Target, a DUF4189 domain-containing protein from Lysobacter enzymogenes: MQRGNGWQGCAERPEAATVYYDRWGAIATDESNGAFGAAEWFARKDNAERKALKECRKNRGIDCAIKFTYTNECVSVITGARMNYFQSSVSDQAAISHGLRRCQEDDSDCKVFYVGCSLPRKGI

Starting design, a 91-residue minibinder: NDSPENQALIRESEAAIARFRASKATVAAMSTEEKLAMIEKLHKDIEKQAALLKEASFTASPEQKSAMYELLFQLGDVYSEYSDEYQRLKQ

In silico complex, binder last:
């Protein structure tokens, strides 16, 4: 009943909707040569993906593809001796620490390769 | 920590965002080819500013980190607005 009601005042947005402003990030890679591109803080998914692909190509990627698209979170990429570890979390520090822990439990030579955030507000 | 260096970066970034937004009028007066080239330059400059904020944010105090994230949010908006214009012009 309240939503879509025409009784909302003209001066304010309907239902006083506090819209969570989604923020998108994306990671693109060329697996054949290791090229990497990323985008963060984009209002729209399509722009984030386009930016990540553009960066991957600028970094000498030939066959770039979207590896991972994320929203409203932080993501780390940890490289180990055997594989890469992707970890999401509510903060950059948590994404790093959780990703490193996963790597250290099952792998060696763990290093932070990437961390990025695309949070819906001022990084609550 | 509320470092003076981080505060200077925050003020620099606020000024840069204002200039990026003001550039819309300059871009609007250009030919299509000039618009595309200028947007590419603006994207590069926005990317540079965002990279500085991101790097500083890892060690910033909670208050300065929050301010930096707000600026990164705004840089993302401006970047996207120029991307929309770029795509429109390429059609």
């Amino acid at each position: 009943m309240q939503r879509g009601n025409g009784w909302q005042g003209c001066a304010e947005r309907p239902e006083a909707a506090t819209v969570y402003y989604d923020r998108w990030g994306a990671i693109a890679t060329d697996e054949s040569n290791g090229a990497f591109g990323a985008a963060e803080w984009f209002a729209r998914k399509d722009n984030a993906e386009r930016k990540a692909l553009k960066e991957c190509r600028k970094n000498r990627g030939i066959d770039c593809a979207i590896k991972f698209t994320y929203t409203n979170e932080c993501v780390s990429v940890i490289t180990g001796a055997r594989m890469n570890y992707f970890q999401s979390s509510v903060s950059d520090q948590a994404a790093i620490s959780h990703g490193l822990r996963r790597c250290q439990e099952d792998d060696s030579d763990c290093k932070v390769f990437y961390v990025g955030c695309s949070l819906p507000r001022k990084g609550i | 920590n509320d470092s003076p260096e981080n505060q200077a970066l925050i003020r620099e970034s606020e000024a840069a965002i204002a200039r990026f937004r003001a550039s819309k009028a300059t871009v609007a007066a250009m030919s299509t080819e000039e618009k595309l080239a200028m947007i590419e330059k603006l994207h590069k400059d926005i990317e540079k500013q965002a990279a500085l904020l991101k790097e500083a944010s890892f060690t910033a105090s909670p208050e300065q980190k929050s301010a930096m994230y707000e600026l990164l949010f705004q840089l993302g908006d401006v970047y996207s607005e120029y991307s929309d214009e770029y795509q429109r012009l390429k059609q």

The target's site includes a strand bearing E40, W41 and F42, with R23 and V115 on other strands. Helices contribute N47, K51 and D92, and loops add R44, L119, R121 and I124. The binder meets it with helices 2 and 3.

Every structure and binding verdict here comes from computation, not measurement. Each design makes swaps in the parent, the best binder so far, and is compared with it.

## Design 1: positions 65 and 70

What happens to complex formation with K to Q at position 65 and E to Q at position 70?

Prediction: It is strongly disfavoured. In the parent, helix 3 residue K65 forms a salt bridge with target D92, while E70 has no stable partner. The variant cannot be placed reliably. Losing that bridge may matter, but the swaps are not separated.

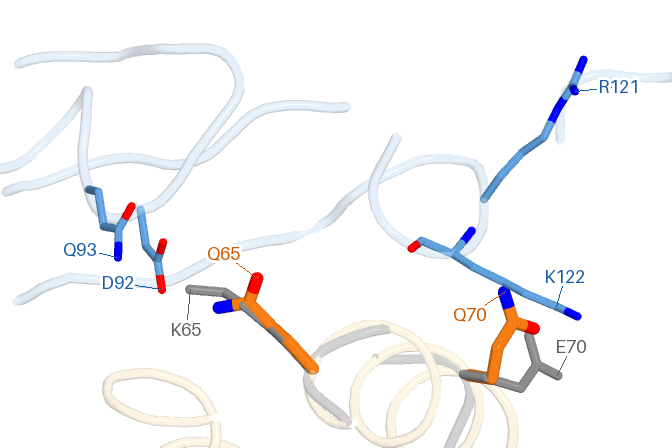
K to Q at 65 and E to Q at 70, overlaid on the parent's pose near target D92 and R121, with old side chains gray, new ones orange and target residues blue. Only one of the repeated predictions is pictured each time, with dashes for its possible hydrogen bonds; a bond that most other predictions lack is treated as absent in the text.

## Design 2: positions 70 and 76

Do E to D at position 70 and G to M at position 76 weaken or strengthen binding?

Prediction: They strengthen it. On helix 3, D70 gains a salt bridge with target R121. G76 only grazes target W41, whereas M76 packs against W41 and F42, plausibly filling a gap with a flexible, nonpolar chain. Either swap could be responsible, and both enter the parent.

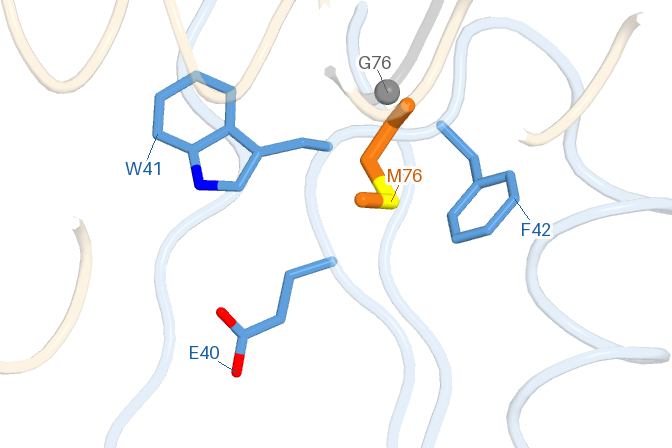
G to M at 76, beside target E40, W41 and F42.

## Design 3: position 72

Is L to M at position 72 a gain-of-affinity swap?

Prediction: No, affinity is essentially unchanged. Both side chains rest against target W41 from helix 3, suggesting that either hydrophobic shape suits the ring. The parent keeps L72.

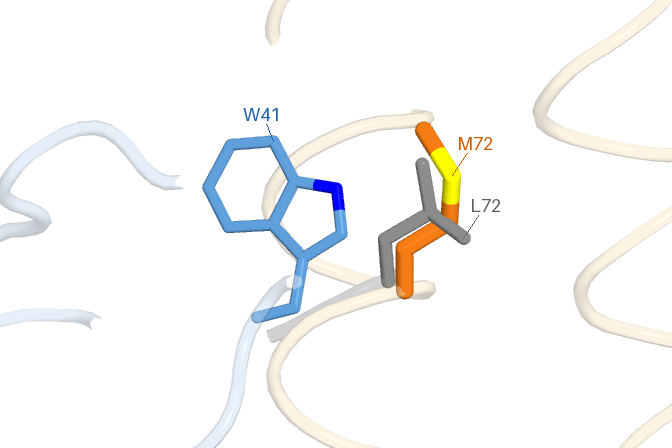
L to M at 72, beside target W41.

## Design 4: position 69

Is Y to K at position 69 bad news for binding?

Prediction: Yes, it is. Y69, on helix 3, lies against target W41, L119 and R121, while K69 makes no lasting contact. Binder E47 also loses its salt bridge to target K51. New polar contacts, including binder D77 with target R121, apparently cannot replace the ring's broad packing.

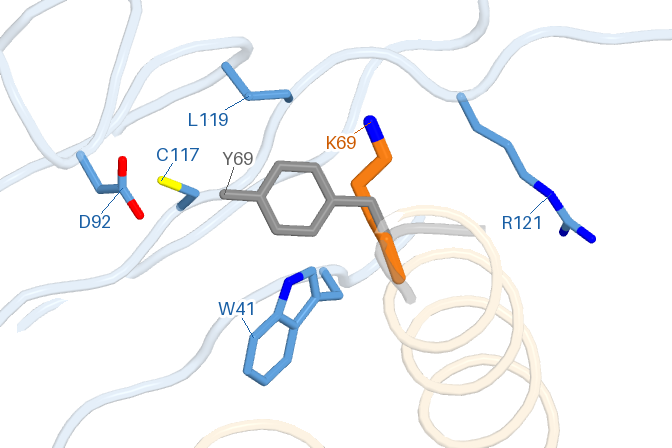
Y to K at 69, among target W41, L119 and R121.

## Design 5: position 77

Where does D to Y at position 77 stand relative to the parent?

Prediction: Far behind. D77 pairs with target R23 from helix 3, and with tyrosine there no dependable complex emerges. The lost negative charge, the added bulk or both could be the cause.

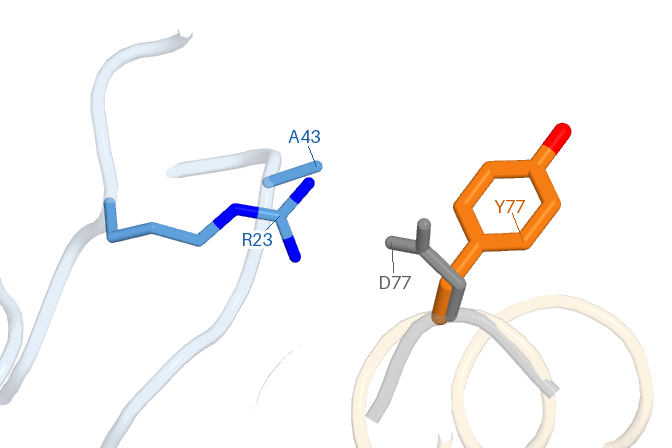
D to Y at 77, overlaid on the parent's pose near target R23 and A43.

## Design 6: positions 47 and 79

Would E to T at position 47 and Y to T at position 79 hurt the binder's grip?

Prediction: Yes, severely. E47, on helix 2, forms salt bridges with target K51 and K58, despite the nearby negative E55. Y79, on helix 3, packs against target F42 and K51. Threonine offers neither the charge nor the ring, and the variant finds no convincing pose. Each swap's share is unknown.

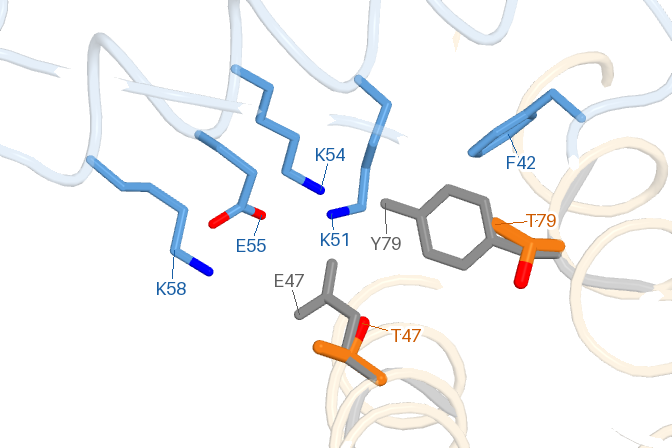
E to T at 47 and Y to T at 79, overlaid on the parent's pose near target F42, K51 and K58.

## Design 7: position 66

How does S to D at position 66 affect complex formation?

Prediction: It leaves it about the same. This helix 3 residue trades a hydrogen bond to target R121 for a salt bridge, and the backbone hydrogen bond persists. One polar link seems as useful as the other, and S66 stays.

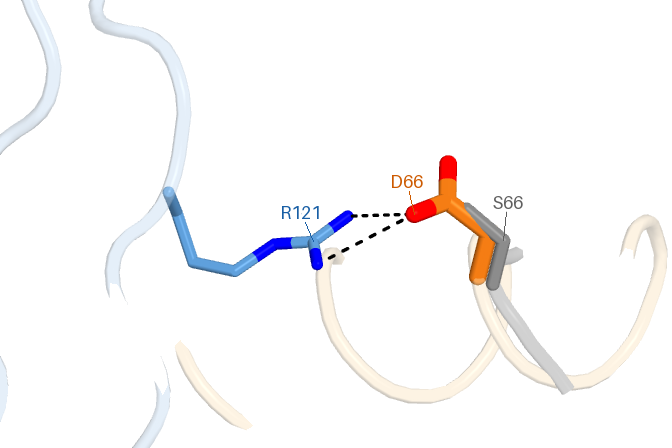
S to D at 66, beside target R121.

## Design 8: position 80

Does S to E at position 80 weaken or strengthen binding?

Prediction: It strengthens it. From helix 3, S80 scarcely reaches target F42 and N47. E80 packs against F42, A43 and N47, and hydrogen-bonds to N47 and the backbone of A43 and R44. Its length probably brings the carboxylate within reach of the loop's backbone NH groups.

Elsewhere, binder Q74 gains contact with target I124, and binder E47 loses its bridge to target K58. E80 enters the parent.

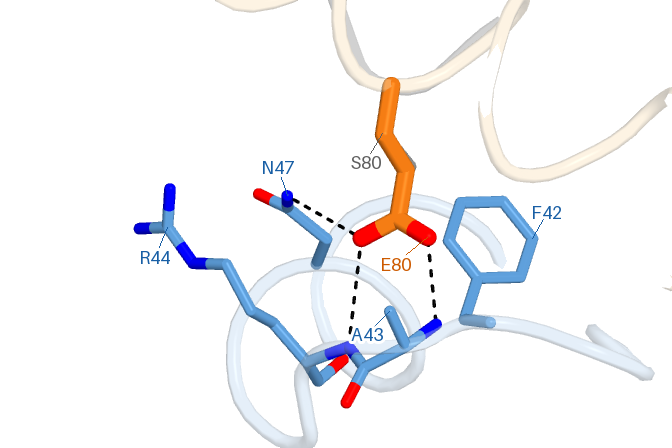
S to E at 80, among target F42, A43, R44 and N47.

## Design 9: positions 79 and 80

Do Y to R at position 79 and E to K at position 80 bring a gain of affinity?

Prediction: No, affinity falls sharply. The binder adopts a different pose, with R79 against target A94 and K80 just brushing Q93. The ring's packing on target F42 and K51 is gone, as are the glutamate's hydrogen bonds. Positive charges may be unwelcome near target R44 and K51.

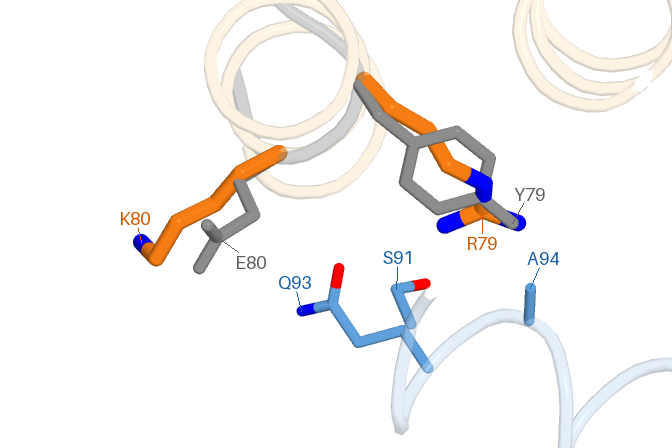
Y to R at 79 and E to K at 80 near target Q93 and A94, with the parent overlaid on the new pose.

## Design 10: positions 73 and 74

Are F to N at position 73 and Q to Y at position 74 bad news for binding?

Prediction: No, neither good nor bad. On helix 3, F73 packs against target Y21, R23 and R121. N73 leaves Y21 and adds W41, still hydrogen-bonding to R23, while position 74 moves from target I124 to R121. Binder D77 gains a bridge to R121 as binder S66 and Y69 lose touch with it. The changes may offset each other, and the parent stands.

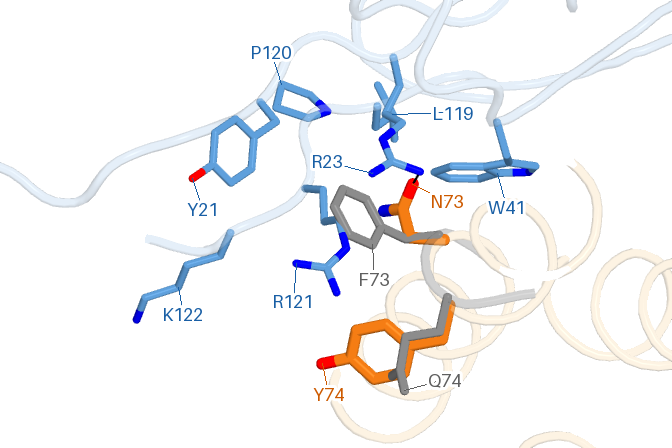
F to N at 73 and Q to Y at 74, near target Y21, R23, W41 and R121.

## Design 11: positions 69 and 80

Where do Y to E at position 69 and E to K at position 80 leave the design relative to the parent?

Prediction: Well behind, with no trustworthy pose. The pair removes the ring that covers target W41, L119 and R121, and reverses the charge facing the A43 and R44 backbone. Both losses could contribute.

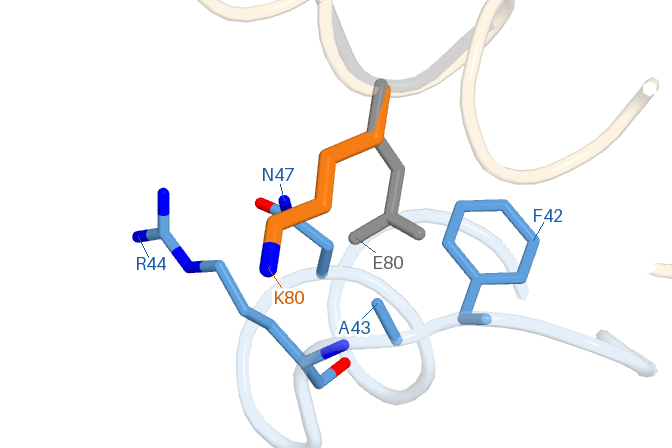
E to K at 80, overlaid on the parent's pose near target F42, A43, R44 and N47.

## Design 12: position 79

Would Y to Q at position 79 hurt the binder's grip?

Prediction: Yes, it would weaken it. Q79 keeps none of tyrosine's packing on target F42 and K51. This lone swap suggests that a ring suits the phenyl group and lysine's hydrocarbon stem better than a polar amide does.

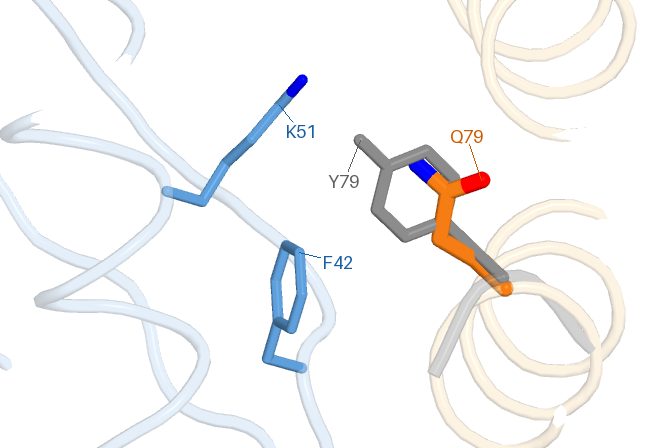
Y to Q at 79, beside target F42 and K51.

## Design 13: positions 65 and 70

What happens to complex formation with K to R at position 65 and D to A at position 70?

Prediction: It is disfavoured. R65 preserves the salt bridge to target D92, but A70 loses the one to R121. Binder S66 and Y69 also let go of R121, while binder F73 picks up target W41. The looser hold on R121 is a likely cause, though R65 cannot be ruled out.

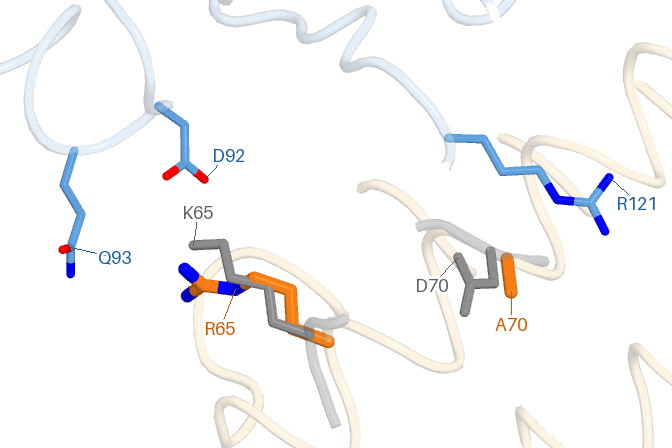
K to R at 65 and D to A at 70, near target D92 and R121.

## Design 14: position 79

Does Y to P at position 79 weaken or strengthen binding?

Prediction: It weakens it. P79 loses contact with target F42 and K51, and proline may also strain helix 3. Binder S83 and Q87 gain contacts with target N47 and R50, but binder F73 loses its backbone bond to target R23, and Q74 leaves target I124.

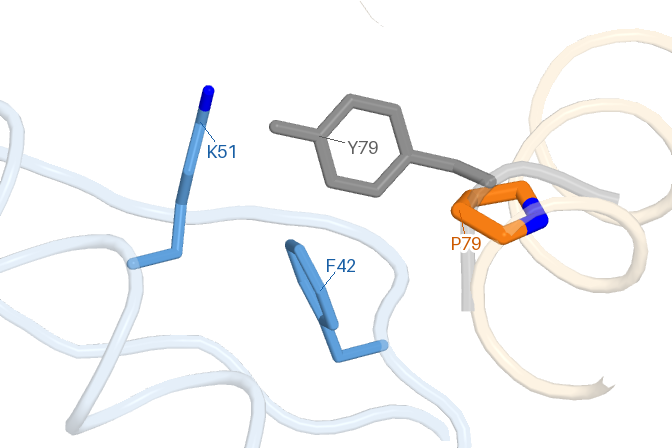
Y to P at 79, beside target F42 and K51.

## Design 15: position 70

Is D to T at position 70 a gain-of-affinity swap?

Prediction: No, affinity holds roughly steady. A hydrogen bond to target R121 replaces the salt bridge, so a short polar side chain seems sufficient even without a charge. D70 stays.

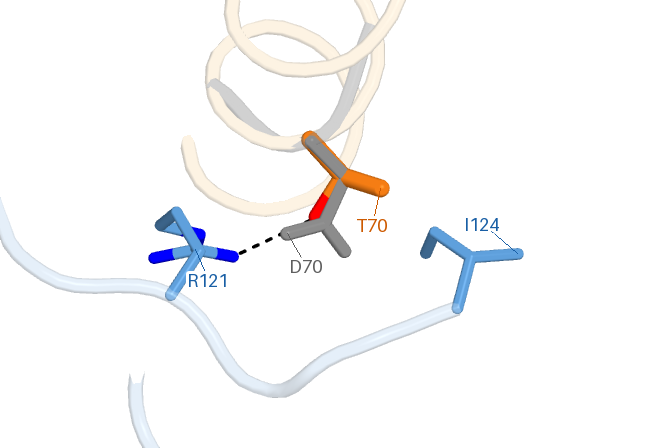
D to T at 70, near target R121 and I124.

## Design 16: position 79

Is Y to W at position 79 bad news for binding?

Prediction: No, it makes little difference. W79 retains the packing on target F42 and K51 and adds N47. Since glutamine and proline both fall short, a large aromatic face seems to be what counts. The parent keeps Y79.

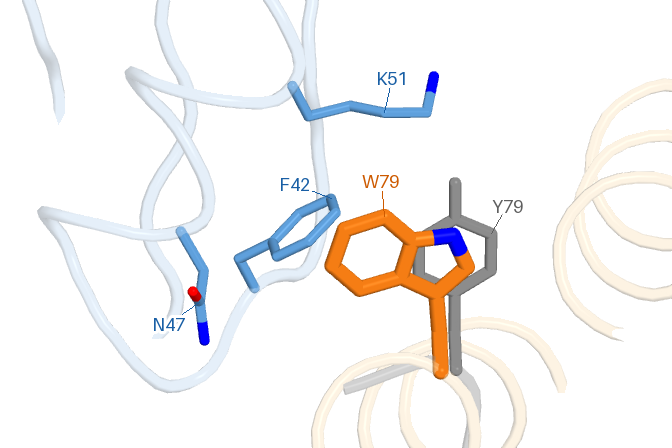
Y to W at 79, among target F42, N47 and K51.

## Design 17: position 73

Where does F to A at position 73 stand relative to the parent?

Prediction: Ahead. A73 gives up target Y21 but still packs against R23 and R121, with its backbone hydrogen bond to R23 intact. The contacts alone do not explain the gain, though a smaller side chain may ease crowding by the arginines. A73 enters the parent.

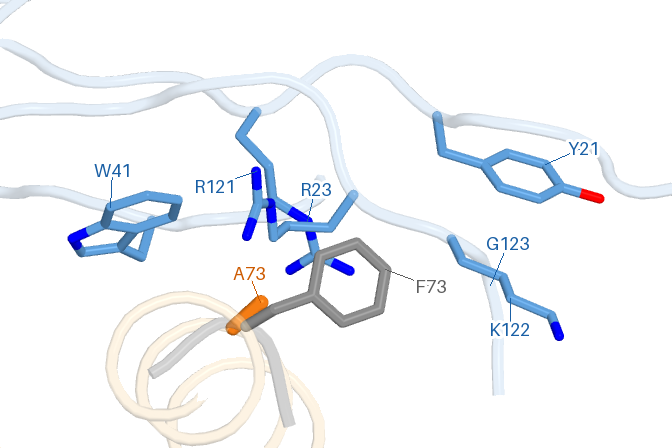
F to A at 73, near target Y21, R23 and R121.

## Design 18: position 21

Would R to F at position 21 hurt the binder's grip?

Prediction: No, it should hold steady. Neither side chain at this helix 1 position makes sustained contact with the target, which probably explains the indifference. The binder keeps R21.

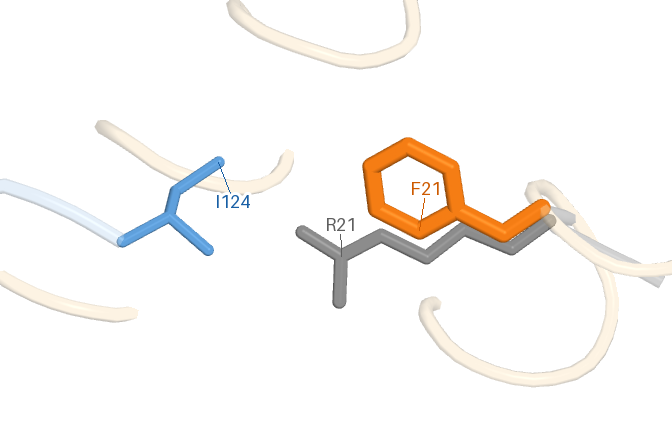
R to F at 21, with target I124 shown.

## What this target wants

Design 17 is the best overall, carrying D70, A73, M76 and E80. Its modelled interface is confident, and it is predicted to bind far better than the start.

Final sequence: NDSPENQALIRESEAAIARFRASKATVAAMSTEEKLAMIEKLHKDIEKQAALLKEASFTASPEQKSAMYDLLAQLMDVYEEYSDEYQRLKQ

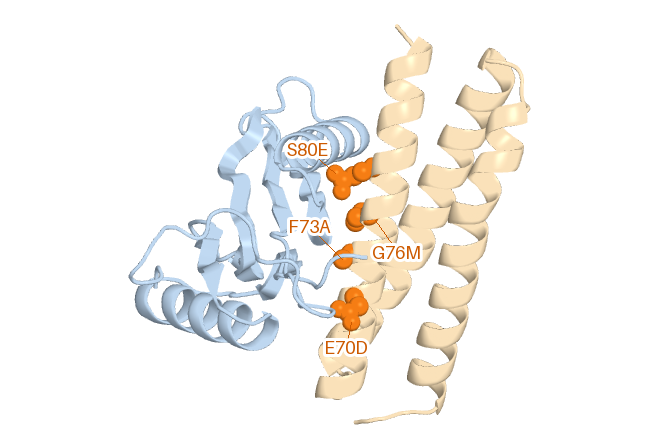
The final complex, with the target pale blue, the binder pale orange and the changed side chains as orange spheres.

The predictions favour nonpolar cover for target W41 and F42, supplied by helix 3. That means tyrosine at 69, leucine or methionine at 72, and tyrosine or tryptophan at 79. Methionine at 76 joins them, though its benefit is not separated from that of D70. At 73, small alanine is preferred to phenylalanine.

Around this patch, they favour glutamate at 80 for the target's A43 and R44 backbone, aspartate at 77 for R23, and short polar residues at 66 and 70 for R121. The best design also keeps salt bridges from binder K65 to target D92, E47 to target K51, K54 to target E40 and D84 to target R44, and packs F58 against target V115. None of these last positions is tested alone.

The predictions argue against replacing the rings at 69 or 79 with charged, polar or helix-breaking residues, and against tyrosine at 77. Lysine at 80, glutamine at 65 and alanine at 70 are also suspect, although each appears only alongside another swap.